Target, a YdhG-like domain-containing protein from Bacteroidota: MSSKKVDEFLEKLEHPLKEEMMALRDTIMKVHSEITEDVKWGGPSFYYKGDIATFSLRVKDTLTLVFHQAEGLTSGSVLEPASKGKAYAKFKSLDEVEAKSKELQAVIKQWIQLRDKS

Starting nanobody binder, numbered sequentially along the chain: EVQLVESGGGVVQPGGSLRLSCAASGFFFEYIPLYWYRQAAGIERELIASIDSKGNTDYVDSVKGRFTISRDNSENTMYLQMNSLRAEDTGLYYCASGYGPPSEAEDDEFYWGQGTLVTVSS

Structure prediction before any mutation:
């Protein structure tokens, strides 16, 4: 179930990749019924026993999911390593969202497995 | 993109007060978290106060009860009201924001201003 705050954010959002964000939101939220969402750090953020990722809309032609704690996540090509244990997933079109959706969901499932062990 | 500019620094006596401002420009100010950092001479920059998009605040112990962070979404401005100032409060004060929790690391997704100097001396 999407939160009211994320819905309000999306209603106000003017960004070329808004449809891509909405598709990714649905893709992430489908992975587990206990994933929650909020607008925490300037964009929609996803949570399961810890903060998974936040959308950054800083760049007009690229939609970035910022994974805040990517240690222990084994991704194919969907995650680009960043500093201090962070990683990015980047999307430029709906075609890219569809092409990367399965790998993104696998990363989210890995997060859930790691947090369930703790 | 968020741009952040601090103002309001100056010289005050111990026990005095100052109000710092942080003017922001860019989209979605009402959703961005906002932070104040302080850097004293010879010390790394430290986070001292935070306010989230819902108005919830947090402070380090050394400023709790003396400093108040606030935001005015209609003016795209954050404030730090500093009361009961002490010599140890002397330093360069930065406002900051980003797409994630607060960070000191190099990161394309975290921004801060140039800083405003506060000097507490007799």

All structures and binding outcomes here were predicted by computation, and none was measured.

With Phe28His in place in the first trial, the target was predicted to be engaged worse than by the starting design. In the binder's CDR1, Phe28 had rested against target Phe9, Lys12 and Leu13. The variant could not be placed reliably, but the smaller, more polar histidine probably suited this greasy patch less well.

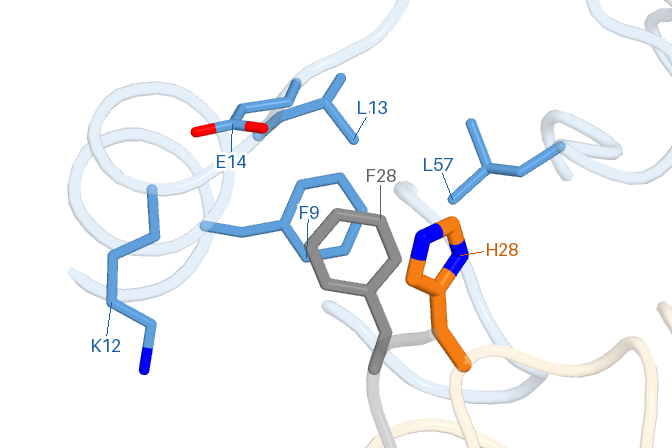
Phe28His near target Phe9, Lys12 and Leu13, with the old side chain gray, the new one orange and target residues blue. These views use one predicted model apiece and draw its polar contacts as dashes; the description keeps to bonds found in a majority of the models.

For Gly98Arg + Asp107Tyr, the computed binding verdict was strongly unfavorable. In the binder's CDR3, Gly98 had only grazed target Trp41, while Asp107 had formed a salt bridge with target Lys86 and a hydrogen bond to target Tyr88. No dependable pose emerged, so crowding by arginine and loss of the charge pair both remained possible causes.

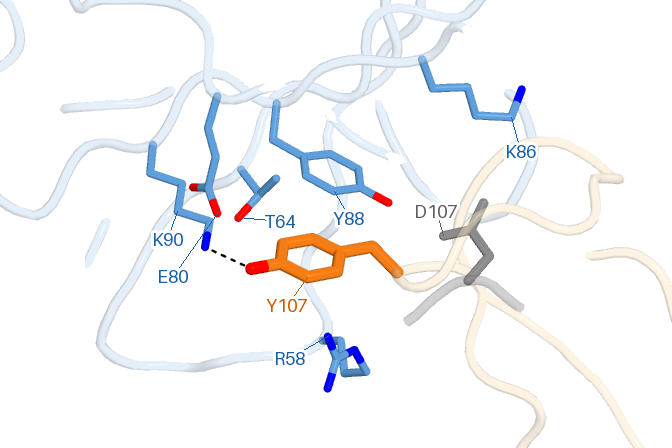
Asp107Tyr near target Arg58, Lys86 and Tyr88.

The Glu30Gln + Gly98Asn variant's predicted affinity was far lower than that of the start, still the best design so far. Binder Glu30 in CDR1 had made a salt bridge with target Lys12, which neutral glutamine could not reproduce, and asparagine added a side chain beside target Trp41. The new arrangement was uncertain, and neither edit could be singled out.

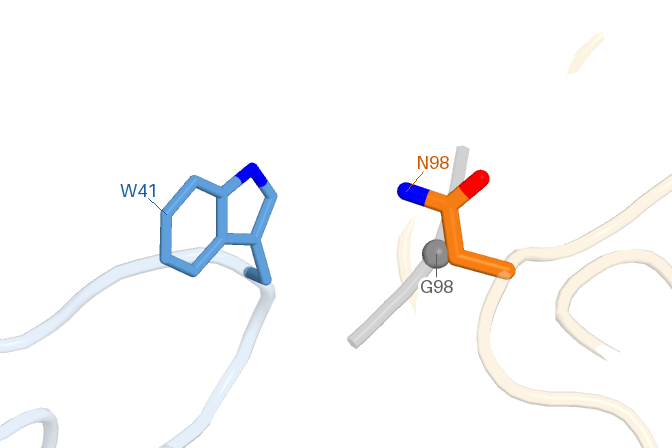
Gly98Asn beside target Trp41.

With Pro33Ile + Glu109Ala, the target was expected to be engaged far worse than by the start. Binder Pro33 in CDR1 had lain against target Trp41. Binder Glu109 in CDR3 had hydrogen-bonded to the target's Ser56, paired with its Arg58 and leaned on its Val66 and Tyr88. Alanine lacks that reach and charge, though without a trustworthy structure the loss of the rigid proline was also a plausible cause.

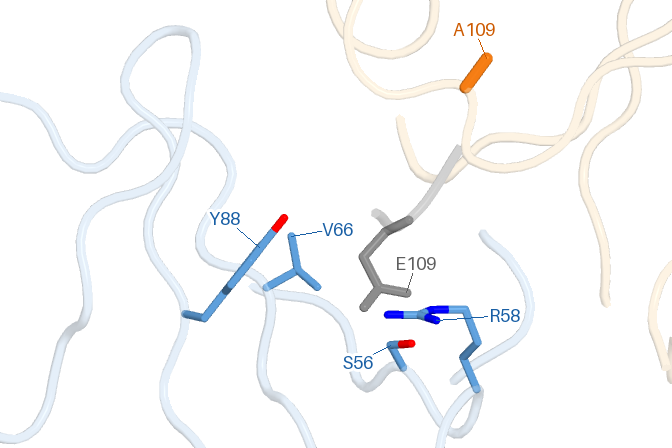
Glu109Ala, overlaid on the earlier design's pose, with target Ser56, Arg58, Val66 and Tyr88.

For Asp108Trp, the predicted verdict on binding was heavily unfavorable. Binder Asp108 in CDR3 had met target Arg58 through a backbone hydrogen bond, which another residue could in principle keep. The variant had no convincing placement, suggesting that the bulky indole disturbed the loop or that the negative charge had helped near the arginine.

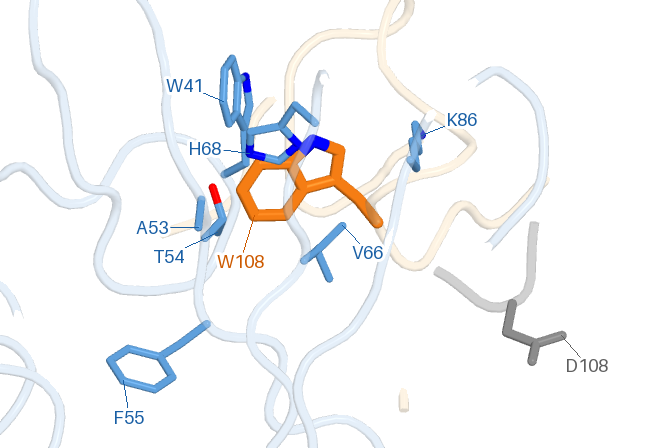
Asp108Trp, overlaid on the earlier design's pose, with target Trp41, Val66 and His68.

The modelled affinity of Tyr31Met + Asp108Tyr was far below that of the start. Binder Tyr31 in CDR1 had nestled against target Phe9 and Val39, its backbone hydrogen-bonded to that of target Gly42. Flexible methionine may have been a poor substitute for the ring, but the new contacts were unclear, and a large aromatic at binder position 108 had already fared badly alone.

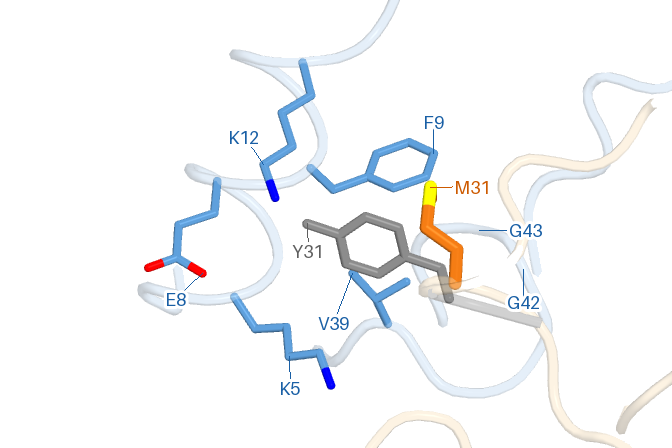
Tyr31Met, overlaid on the earlier design's pose, with target Phe9, Val39 and Gly42.

Carrying Phe28Leu + Lys54Asp, the binder was predicted to engage the target far worse than the start did. The first edit removed the ring lying on target Phe9, Lys12 and Leu13. The second reversed the charge of a CDR2 residue that had paired with target Asp38. No reliable complex was obtained, and this trial alone could not separate the effects.

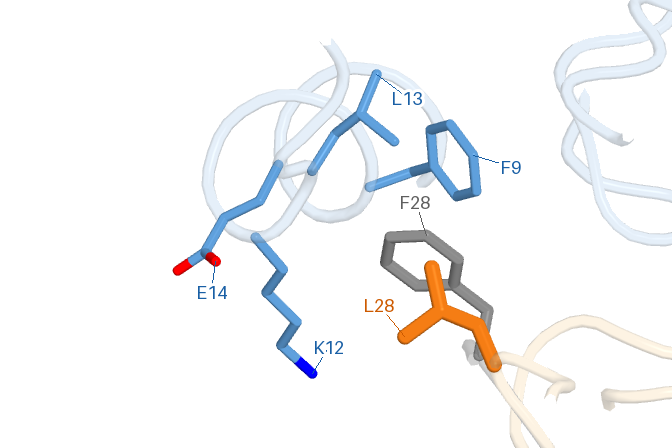
Phe28Leu, overlaid on the earlier design's pose, with target Phe9, Lys12 and Leu13.

The computed verdict on Tyr99Glu + Gly100Phe was sharply unfavorable. In CDR3, binder Tyr99 had covered target Gly42, Ser56 and Arg58, while binder Gly100 had just brushed target Trp41 and His68. Losing the broad tyrosine face or inserting a rigid ring next door could have spoiled the fit, although the variant's position remained unresolved.

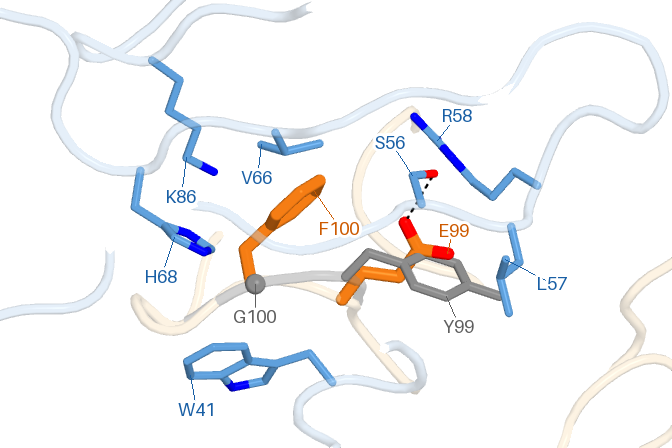
Tyr99Glu + Gly100Phe near target Trp41, Ser56, Arg58 and His68.

The Tyr111Lys variant's expected affinity was much lower than the start's. Binder Tyr111, at the end of CDR3, had both pressed against and hydrogen-bonded to target Arg58. Lysine presumably gave up that support and brought a repelling positive charge, though no credible pose showed this.

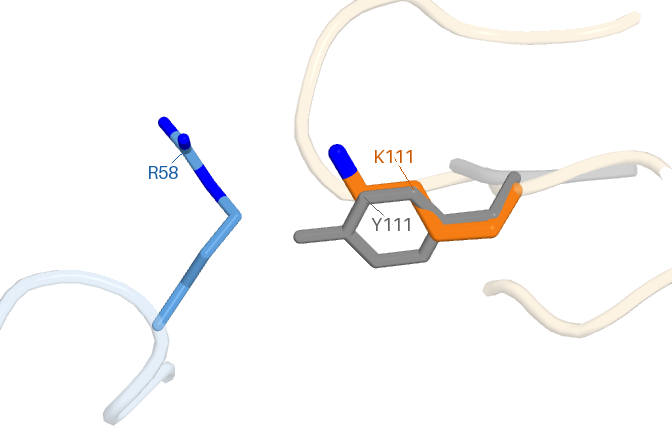
Tyr111Lys, overlaid on the earlier design's pose, with target Arg58.

With Pro101Ile + Ser103Gln in place, modelled engagement was far worse, leaving the start as the best design so far. In the binder's CDR3, Pro101 had sat against target Trp41 and His68, whereas Ser103 had no lasting contact. Losing the proline's fit and its restraint on the loop seemed the likelier cause, but the edits were untested separately and the new geometry was doubtful.

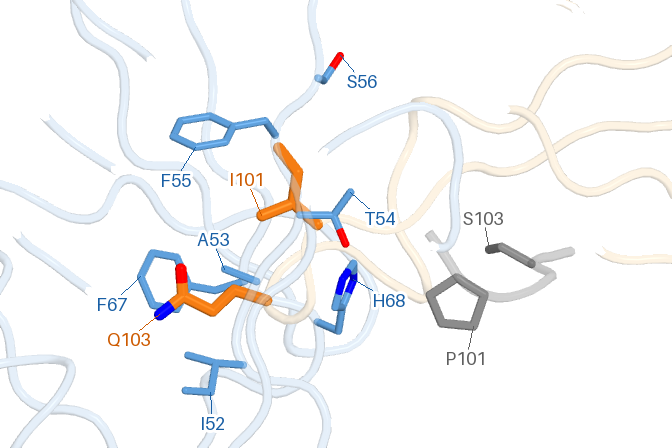
Pro101Ile + Ser103Gln, overlaid on the earlier design's pose, with target Phe55, Ser56 and His68.

For Tyr31Phe + Lys54Asp, the predicted binding verdict was favorable, and both edits were carried forward. Binder Phe31 kept the contacts with target Phe9 and Val39 and the backbone bond to target Gly42, and also rested on target Lys5. Binder position 54 traded its salt bridge with target Asp38 for one with that same lysine. Neither edit could take sole credit, but the result suggested that Phe28Leu had been the main liability in the earlier pairing with Lys54Asp.

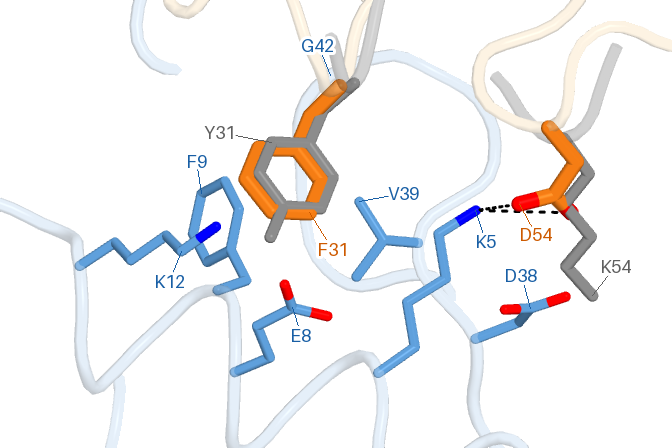
Tyr31Phe + Lys54Asp near target Lys5, Phe9, Asp38 and Val39.

The computed affinity of Phe28Trp + Tyr111Gln was far lower than that of the new best design so far. Binder Phe28 had still occupied the patch of target Phe9, Lys12 and Leu13, and binder Tyr111 had lain along target Arg58. Tryptophan may have been too large, or glutamine too slender to replace a ring, but the structure was too uncertain to tell.

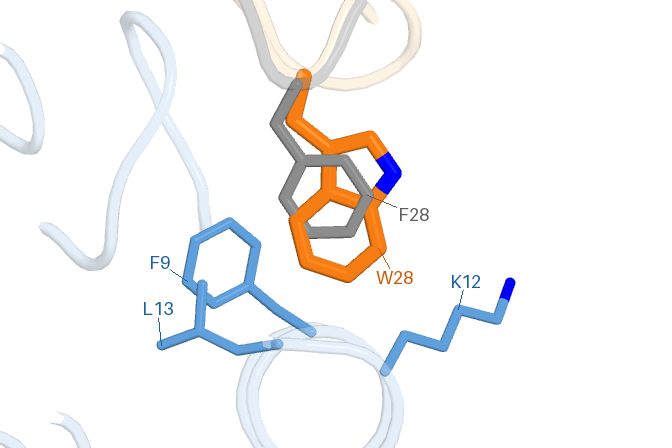
Phe28Trp near target Phe9, Lys12 and Leu13.

With Glu30Val in place, the target was predicted to be engaged worse than by the best design so far. Binder Glu30 had paired with target Lys12 while sitting near the like charge of target Glu8, and valine made no persistent contact. The salt bridge apparently outweighed the repulsion. Elsewhere, binder Asp108 gained a backbone hydrogen bond to target Arg58, and binder Glu109 lost touch with target Val66.

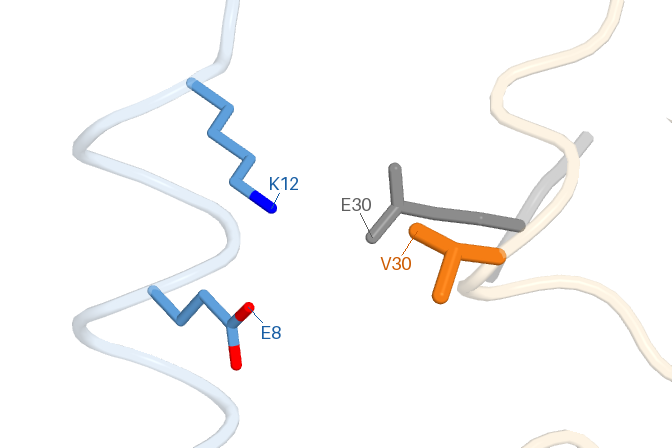
Glu30Val near target Glu8 and Lys12.

For Ser103Lys + Tyr111Ile, the modelled verdict was unfavorable. Binder position 103 still had no regular partner. Binder Ile111 kept contact with target Arg58, and binder Asp108 gained a backbone bond to it, but binder Glu109 lost its salt bridge and packing with that arginine, along with its contact with target Val66. The tyrosine may have helped organize this cluster, though the added lysine could also have contributed.

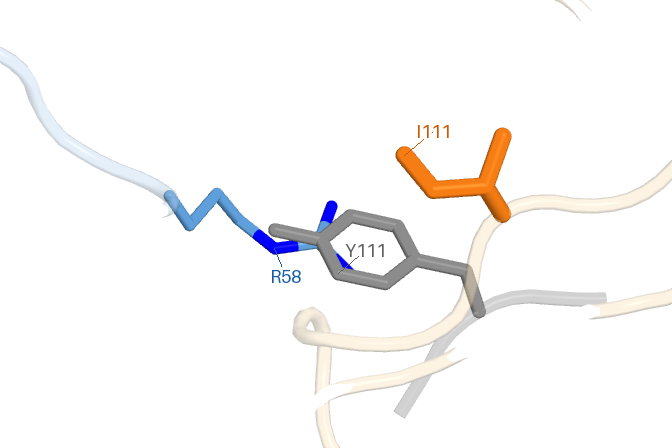
Tyr111Ile beside target Arg58.

The Gly100Leu + Glu106Asp variant's predicted affinity was far higher, and it became the best design so far. Where glycine had skimmed target Trp41 and His68, binder Leu100 settled against target Val66 and Lys86, apparently filling spare room. Binder Asp106 hydrogen-bonded to target Ser83 and formed a salt bridge with target Lys86, whereas the longer glutamate had held no steady contact.

The rest of CDR3 shifted too, and the gain could not be assigned to either edit. Binder Glu104 and Ala105 gained backbone hydrogen bonds to target Lys86 and Lys84, respectively. Binder Tyr99 left target Gly42 and Ser56, and binder Asp107 lost its bridge to target Lys86. In CDR2, binder Asp54 came near the like charge of target Asp38.

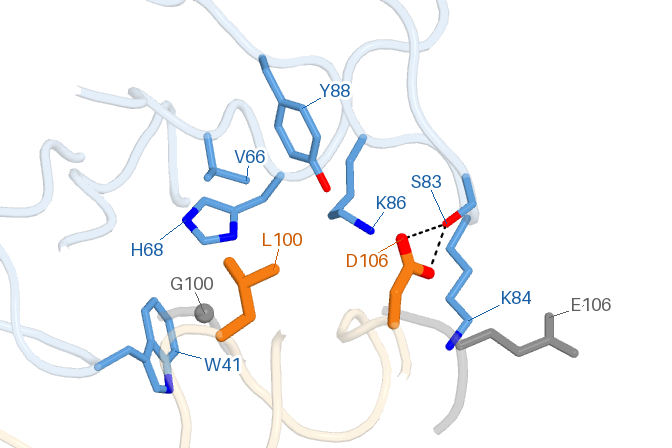
Gly100Leu + Glu106Asp near target Val66, Ser83, Lys84 and Lys86.

With Ala105Leu added, the target was expected to be engaged better than by the best design so far, and the edit was kept. This CDR3 position made the same backbone hydrogen bond to target Lys84 as before, so the benefit was probably indirect. Binder Asp106 moved its salt bridge from target Lys86 to Lys84, binder Glu104 leaned on target Lys86, and binder Tyr99 returned to target Ser56. Binder Asp108 and Glu109 lost salt bridges with target Arg58 and Lys86, respectively.

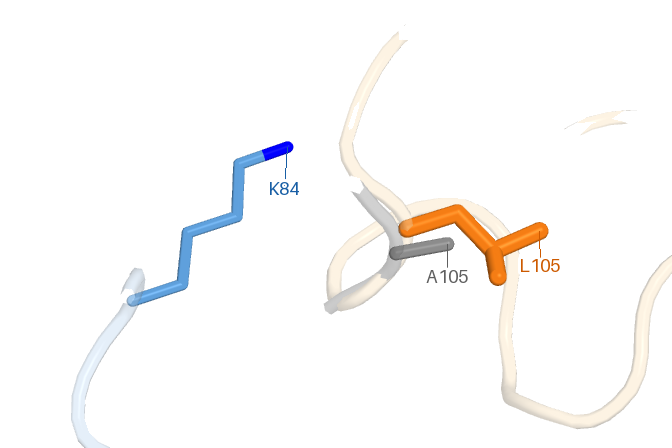
Ala105Leu beside target Lys84.

For Asn56Lys, the computed binding verdict was unfavorable. Neither residue at this binder CDR2 position touched the target consistently, and the only change was a salt bridge gained between binder Glu109 and target Lys86. The contacts did not explain the result.

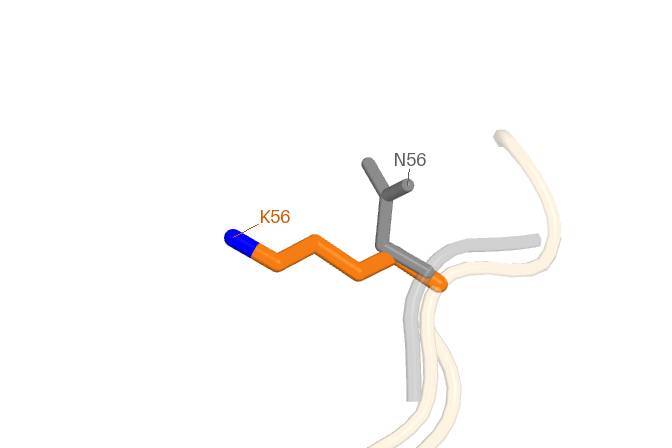
Asn56Lys, with no target residue near enough to be drawn.

The predicted affinity of Phe28Ile + Glu109Arg was lower than that of the best design so far. Binder Ile28 still reached target Phe9, Lys12 and Leu13. Binder Glu109 had rested against target Arg58, and its replacement set two positive charges side by side. Repulsion was a plausible cause, although the missing ring may also have mattered.

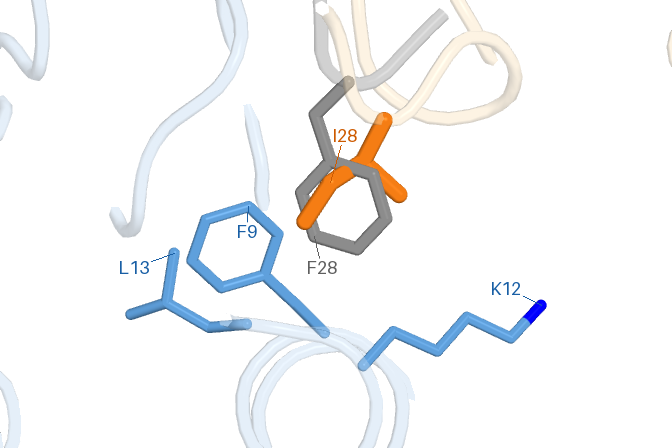
Phe28Ile near target Phe9, Lys12 and Leu13.

The best design overall carried Tyr31Phe + Lys54Asp + Gly100Leu + Ala105Leu + Glu106Asp. It had a confidently modelled interface and was predicted to bind far better than the start.

Final sequence: EVQLVESGGGVVQPGGSLRLSCAASGFFFEFIPLYWYRQAAGIERELIASIDSDGNTDYVDSVKGRFTISRDNSENTMYLQMNSLRAEDTGLYYCASGYLPPSELDDDEFYWGQGTLVTVSS

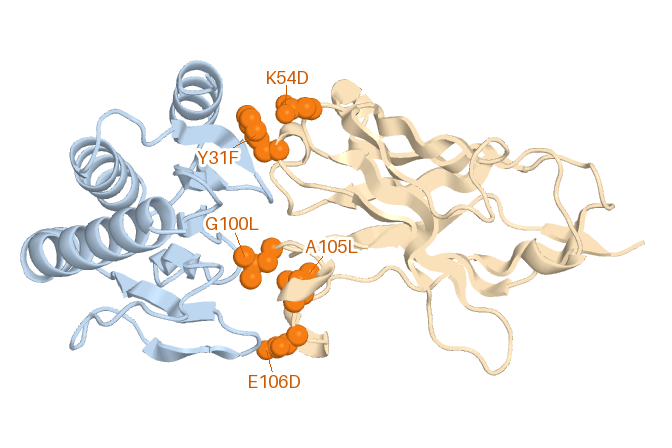
The whole final complex, with the target pale blue, the binder pale orange and side chains differing from the start as orange spheres.

In CDR1, the predictions favored phenylalanine at binder position 28, against target Phe9, Lys12 and Leu13, and an acid at 30, paired with target Lys12. They also favored the combination of binder Phe31, on target Phe9 and Val39, with binder Asp54 facing target Lys5. In CDR3, they favored leucine at 100 against target Val66 and Lys86 together with a short acid at 106 near target Ser83 and Lys84, plus leucine at 105. The preferred binder retained Pro33 and Pro101 on target Trp41, and its own Tyr99, Asp108 and Glu109 around target Arg58.

The predictions disfavored histidine at binder position 28, valine at 30, tryptophan at 108 and lysine at 56 or 111. Paired edits argued less directly against enlarging binder Gly98, replacing either contacting proline or other changes to binder Phe28. Near target Arg58, they favored keeping the binder's tyrosines and acids and avoiding added positive charge.